A lone tryptophan sits in a loop of the target, a DUF4252 domain-containing protein from Flavobacteriaceae, with lysines close by. A 90-residue minibinder lays its first and third helices against this region. All structures and binding outcomes here are computed predictions, and none comes from an experiment.

Target sequence: MKKIISLIAILFITINTTAQIKEVSIDSKKNTKKTVRISNINLLGNLIGQLNKESNKDFYSMSYKDFKNTDQSDIKTFAIGNKETVKQYRDIMLTMILNKTNEKTIELEGNTISFKRKSNSIETLITNKDGKTSKMKWITKKHINILFPANKLN

Starting binder sequence: SVEELVRMIAKRLGLTPKERKDLLRAAKALVKKDEEFFDDIIEFADGLDQSPDAAYKSAIKTAKRAIKKGYPEAGKSLFNAFQTVIKKAQ

Modelled complex:
Amino acid sequence: MKKIISLIAILFITINTTAQIKEVSIDSKKNTKKTVRISNINLLGNLIGQLNKESNKDFYSMSYKDFKNTDQSDIKTFAIGNKETVKQYRDIMLTMILNKTNEKTIELEGNTISFKRKSNSIETLITNKDGKTSKMKWITKKHINILFPANKLN
Amino acid sequence: SVEELVRMIAKRLGLTPKERKDLLRAAKALVKKDEEFFDDIIEFADGLDQSPDAAYKSAIKTAKRAIKKGYPEAGKSLFNAFQTVIKKAQ
């Protein structure tokens, strides 16, 4: 009984060491769907927007600090789509500013995206599939051009 | 809103209640004259993130635009409040 317990304990230690090495190797060798930052805008220490791309796929997303609950806000992310969809998303906001359109709502990757214009700035409300809402703070025309850089999207 | 933007500035720089109130009053007064000055306050906040010099250049640009648009008193009031904020950023 005592010898059997000691042998099991030794095997358990060896197995745990091998599992840790394997787990690290798997993570290192996985060319996982890592996202890379294309661009970002911060304002007074707050993430206003960050355009992300999956490293091995034509797929983009937007990360932002949720300003609906500023006291307990955290970073939220919504999917946009391929490069052409990203350009259409950019152009919606630029066209709203140019034409002085007050509001526009689109459906995007299962989310409802509501744009509201104030002067030359766009505020965005995101409603996810579960009906939960979050808010991306105002971005100006200058911010839009930084966040959606022509040299990386054209 | 102007209130939210001023709150962000005040929190970032540790403005006193008086400094926050003066900035808010001046900012609301100018934005009430012309909504486009809301964009100028955002640009000032962008300047604060870059450097005191960038914030100062933005403040000067805003004051010049306010004078050109016919709001020299409101423009000066906001410029003075901006200078107080820039001092805190040093």
């Amino acid at each position: 009984m005592k010898k059997i317990i000691s042998l099991i304990a030794i095997l358990f230690i060896t197995i745990n060491t091998t599992a840790q090495i394997k787990e690290v190797s798997i993570d290192s060798k996985k060319n996982t769907k890592k996202t890379v930052r294309i661009s970002n805008i911060n304002l007074l220490g707050n993430l206003i927007g960050q355009l992300n791309k999956e490293s091995n796929k034509d797929f983009y997303s937007m990360s932002y600090k949720d300003f609906k609950n500023t006291d307990q806000s955290d970073i939220k992310t919504f999917a946009i789509g391929n490069k052409e969809t990203v350009k259409q998303y950019r152009d919606i906001m630029l066209t709203m500013i140019l034409n002085k359109t007050n509001e526009k709502t689109i459906e995007l990757e299962g989310n409802t995206i509501s744009f509201k214009r104030k002067s030359n700035s766009i505020e965005t409300l995101i409603t996810n599939k579960d009906g939960k809402t979050s808010k991306m703070k105002w971005i100006t025309k200058k911010h839009i051009n930084i966040l959606f850089p022509a040299n990386k999207l054209n | 809103s102007v209130e939210e933007l001023v709150r962000m500035i005040a929190k970032r720089l540790g403005l006193t209640p008086k400094e926050r109130k003066d900035l808010l009053r001046a900012a609301k007064a100018l934005v009430k004259k012309d909504e486009e000055f809301f964009d100028d306050i955002i640009e000032f906040a962008d300047g604060l993130d870059q450097s005191p010099d960038a914030a100062y250049k933005s403040a000067i640009k805003t004051a010049k635009r306010a004078i050109k648009k016919g709001y020299p008193e409101a423009g000066k009031s906001l410029f003075n409040a901006f200078q107080t904020v820039i001092k805190k950023a040093q």

At the outset, the binder's first helix touches target Trp138, Lys137, Phe67, Leu43 and Leu44. Its third helix reaches those leucines too, along with Trp138, the stretch from Lys118 to Ser121, Thr140 and His143. Each variant carries one binder mutation and is compared with the parent sequence, the best design so far.

Is Ile42 to Tyr, in the third helix, likely to make the binder stickier? No, likely less sticky. Isoleucine rests on target Thr140, while tyrosine also reaches Leu43, Trp138 and His143 and hydrogen bonds to the Trp138 backbone. However, binder Glu4 and Ala45 lose packing contacts, so the large ring may push the partners out of alignment.

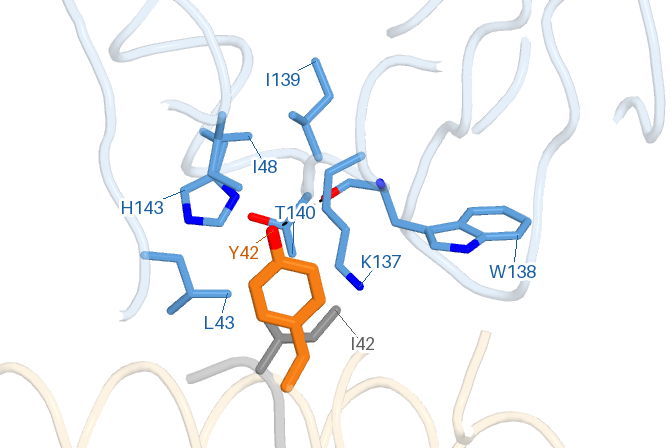
Ile42 to Tyr near target Leu43, Trp138, Thr140 and His143, with the old side chain gray, the new one orange and target residues blue. Only one of the repeated predictions is pictured each time, with dashes for its possible hydrogen bonds; a bond that most other predictions lack is treated as absent in the text.

Does the binder attach better after Arg12 to Lys, in the first helix? No, it is predicted to attach about as before. Both side chains lie against target Leu44, and their long carbon stems probably serve equally well.

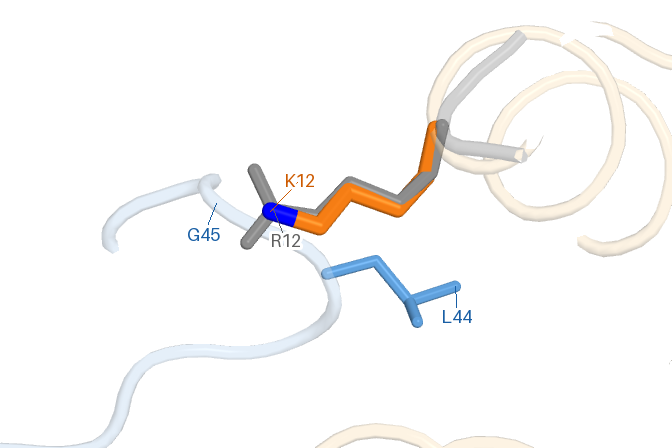
Arg12 to Lys beside target Leu44 and Gly45.

Will Glu4 to Asp, in the same helix, let the binder engage more strongly? No, about as strongly, by prediction. The shorter acid loses packing on target Trp138 but escapes the like charge of Glu123 and keeps the salt bridge to Lys137, which may be what matters.

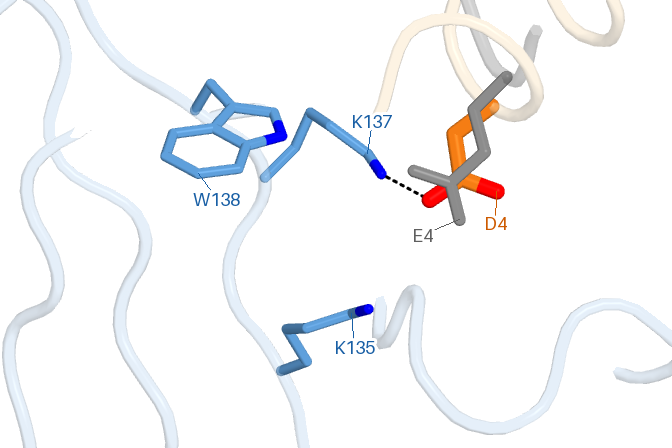
Glu4 to Asp with target Lys135, Lys137 and Trp138.

How does Ser1 to Asp, at the binder's N-terminus, affect recognition of the target? Predicted recognition improves. Serine only grazes target Trp138, and aspartate grazes both Trp138 and Lys137. Binder Glu4 now packs against Lys137 and no longer sits close to target Glu123. An added negative charge plausibly suits this lysine-rich surface. Asp1 joins the parent sequence.

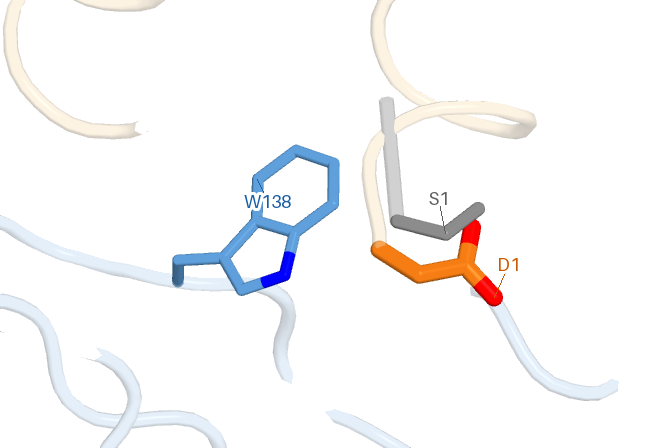
Ser1 to Asp next to target Trp138.

Does Leu5 to Trp, in the first helix, cost us any binding? No, binding is expected to hold. Leucine touches target Trp138, and the larger ring adds Leu43 and Lys137. Meanwhile binder Glu4 trades packing for polar contacts and Ile9 leaves target Leu44, so gains and losses may cancel.

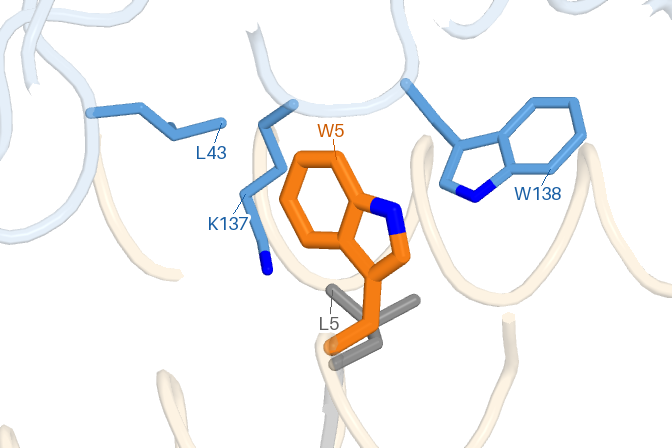
Leu5 to Trp among target Leu43, Lys137 and Trp138.

Is Asp46 to Asn, in the third helix, likely to make the binder stickier? No, likely unchanged. The hydrogen bond to target His143 gives way to a faint touch on His143 and Leu43. A new salt bridge from binder Glu43 to target Lys142 may compensate.

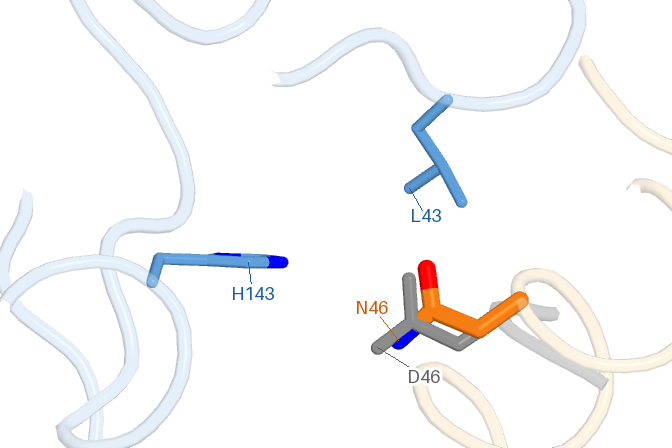
Asp46 to Asn near target Leu43 and His143.

After Met8 to Leu, in the first helix, does the binder attach better? Yes, it is predicted to attach better. Methionine lies against target Leu43, Leu44, Asn46 and Phe67, whereas leucine sits against Phe67 and Trp138. Binder Asp49 also gains packing on target Leu43. A less flexible hydrophobic side chain may settle more readily beside the two aromatic rings. Leu8 is carried forward.

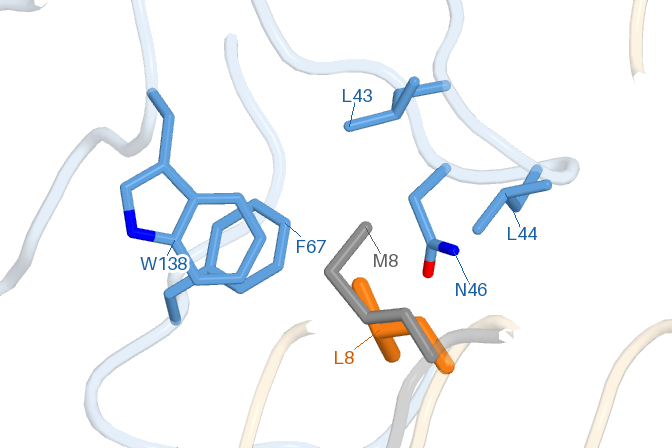
Met8 to Leu with target Leu43, Leu44, Asn46, Phe67 and Trp138.

Will Glu35 to His, in the third helix, make the binder engage more strongly? No, the modelled strength is about the same. Glutamate leans on target Ser119 and histidine finds no lasting partner, which suggests that this contact contributes little.

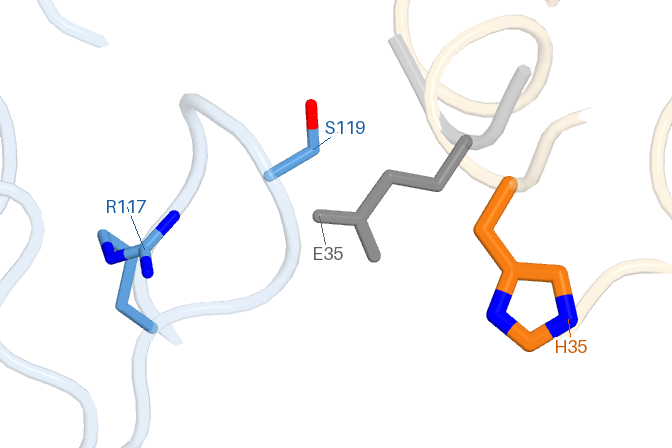
Glu35 to His near target Arg117 and Ser119.

What does Asp39 to Phe, one turn along, do to recognition? It looks essentially the same in the prediction. Aspartate hydrogen bonds to target Ser119 and Asn120. Phenylalanine instead packs against both and against Thr140, with a backbone hydrogen bond to Ser119. Binder Glu36 gains a salt bridge to target Arg117, so new contacts seem to replace the old.

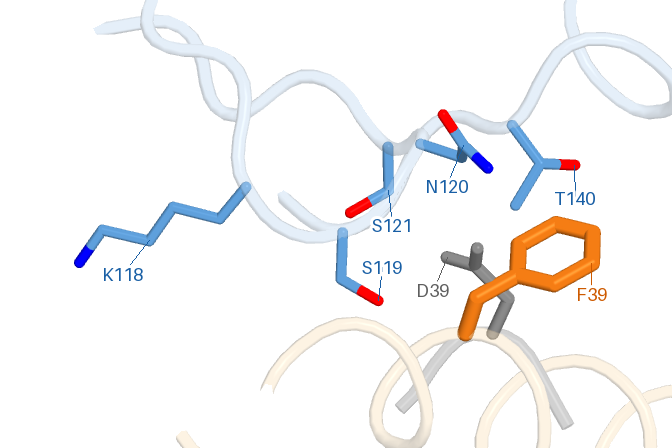
Asp39 to Phe beside target Ser119, Asn120 and Thr140.

Does Asp46 to Leu cost us any binding? Yes, a large loss is predicted. Leucine packs against target Leu43 but cannot hydrogen bond to His143. Binder Asp39 also loses hydrogen bonds, and Ile42 leaves target Thr140. The Glu43 to Lys142 bridge appears again, but removing the polar group seems to unsettle too much of the third helix.

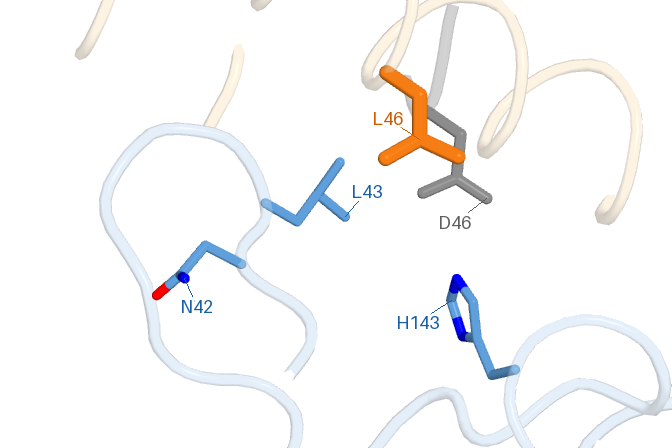
Asp46 to Leu with target Asn42, Leu43 and His143.

Is Ile42 to Gln likely to make the binder stickier? Yes, likely stickier. In this parent sequence, isoleucine packs against target Trp138 and Thr140. Glutamine keeps the Thr140 contact and hydrogen bonds to Ser121, Lys137 and the Trp138 backbone. A slim amide may satisfy these polar groups without tyrosine's bulk. Binder Glu4 also moves its salt bridge from target Lys137 to Lys135. Gln42 enters the parent sequence.

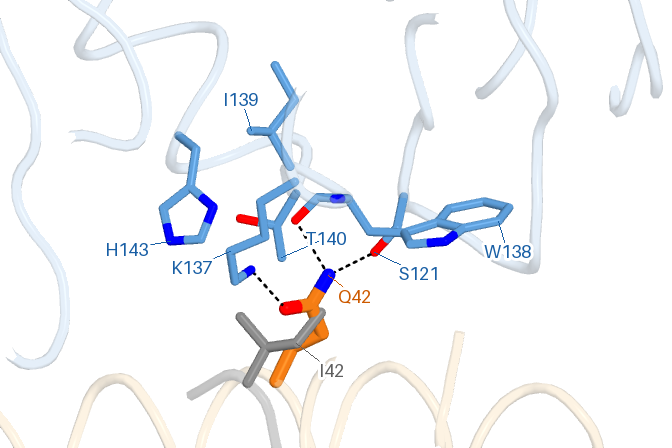
Ile42 to Gln among target Ser121, Lys137, Trp138 and Thr140.

Does the binder attach better after Glu4 to Lys? No, it is predicted to attach far less well. Glutamate pairs with target Lys135, packs against Phe67 and Lys137, and hydrogen bonds to the Trp138 backbone. Lysine bonds to the Phe67 backbone but puts a positive charge beside Lys135, and binder Asp1 loses a salt bridge to target Lys118. Since aspartate is tolerated at position 4, the reversed charge is the probable cause.

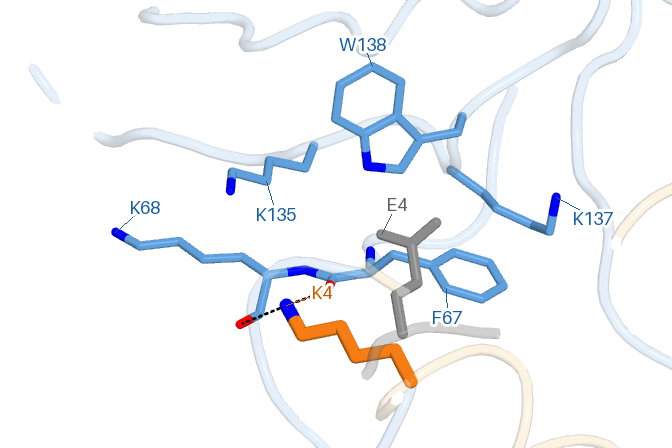
Glu4 to Lys near target Phe67, Lys135, Lys137 and Trp138.

Will Leu5 to Met let the binder engage more strongly? No, it is expected to engage about as strongly. Leucine now only brushes target Lys137, and methionine packs against it. As with tryptophan, extra contact from this position seems to add little.

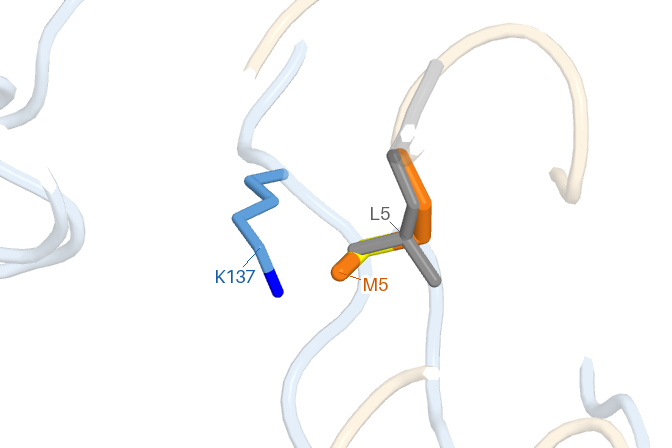
Leu5 to Met beside target Lys137.

How does Asp46 to Asn affect recognition in the current parent sequence? Predicted recognition suffers greatly. Asparagine keeps the hydrogen bond to target His143, yet binder Asp1 loses its bridge to Lys118 and Glu4 loses contacts with Lys137 and Trp138. The local contacts do not explain this. The same mutation is neutral in the earlier parent sequence, so its effect apparently depends on the rest of the binder.

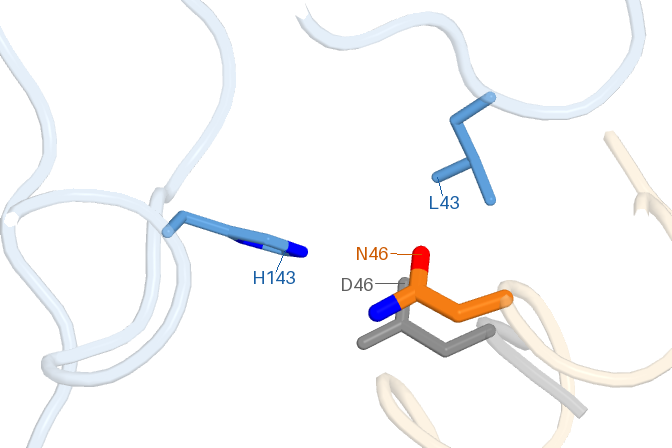
Asp46 to Asn with target Leu43 and His143.

Does Ile9 to Tyr, in the first helix, cost us any binding? Yes, binding is predicted to drop. Isoleucine hardly reaches target Leu44 and tyrosine packs against it, but the bridge from binder Asp1 to target Lys118 disappears. The ring may shift the helix, though the contacts leave the cause uncertain.

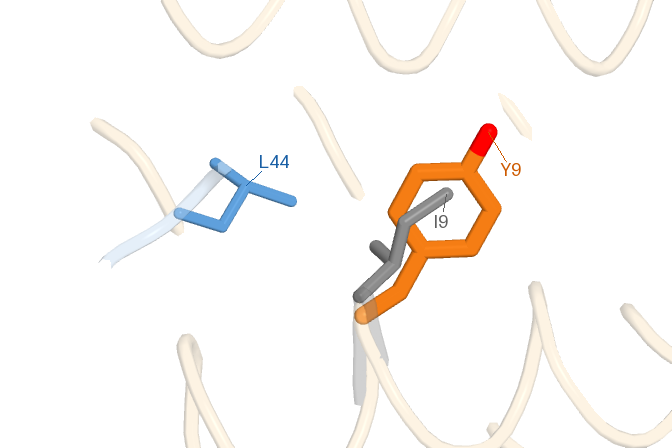
Ile9 to Tyr next to target Leu44.

Is Arg7 to Glu, also in the first helix, likely to make the binder stickier? No, likely unchanged. Arginine rests on target Thr70, while glutamate makes no stable contact. Neither that contact nor the charge here appears important.

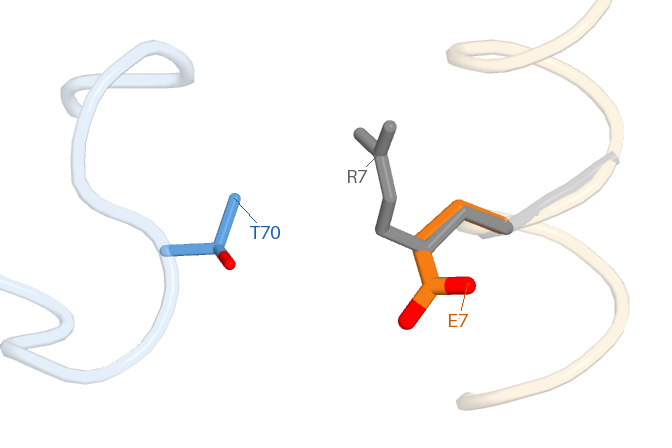
Arg7 to Glu near target Thr70.

Does the binder attach better after Asp39 to Glu? No, it is predicted to attach far less well. Glutamate still bonds to and packs against target Asn120, but loses aspartate's hydrogen bonds to Ser119 and the Asn120 backbone. Binder Asp1 and Glu4 also lose contacts with target Lys118 and Lys137, respectively. The longer acid may fit this loop poorly while lacking the compensating contacts seen with phenylalanine.

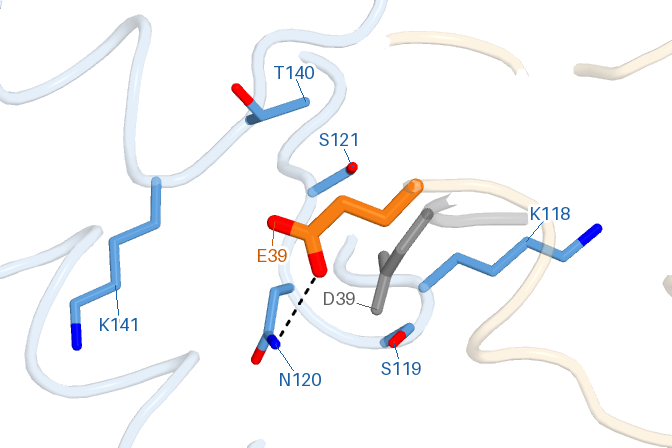
Asp39 to Glu beside target Ser119, Asn120 and Ser121.

The best design overall combines Ser1 to Asp, Met8 to Leu and Ile42 to Gln. It is predicted to bind far better than the starting binder, and its interface is modelled with confidence.

Final binder sequence: DVEELVRLIAKRLGLTPKERKDLLRAAKALVKKDEEFFDDIQEFADGLDQSPDAAYKSAIKTAKRAIKKGYPEAGKSLFNAFQTVIKKAQ

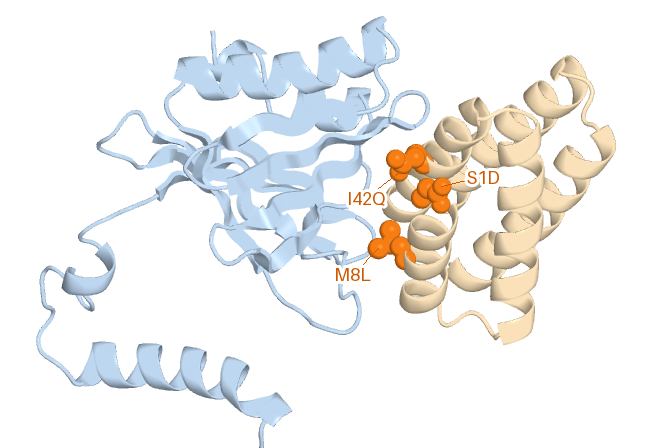
The final complex, with the target pale blue, the binder pale orange and the side chains that differ from the start as orange spheres.

For this target, the predictions favor acids at binder positions 1 and 4, facing target Lys118, Lys135 and Lys137. They favor leucine at position 8, against the hydrophobic patch of target Leu43, Leu44 and Phe67. On the third helix, they favor glutamine at 42 for hydrogen bonds to target Ser121, Lys137 and the Trp138 backbone, aspartate at 39 for Ser119 and Asn120, and aspartate at 46 for His143. Binder Phe38 and Asp49 add contacts with target Trp138 and the leucine pair, respectively, though neither is varied here.

Positions 5, 7, 12 and 35 tolerate the substitutions tried, and 39 accepts phenylalanine in an earlier parent sequence. The predictions argue against lysine at 4, tyrosine at 9 or 42, glutamate at 39 and leucine at 46. Asparagine at 46 is also a risk, because a mutation that looks harmless in one parent sequence can be costly in another.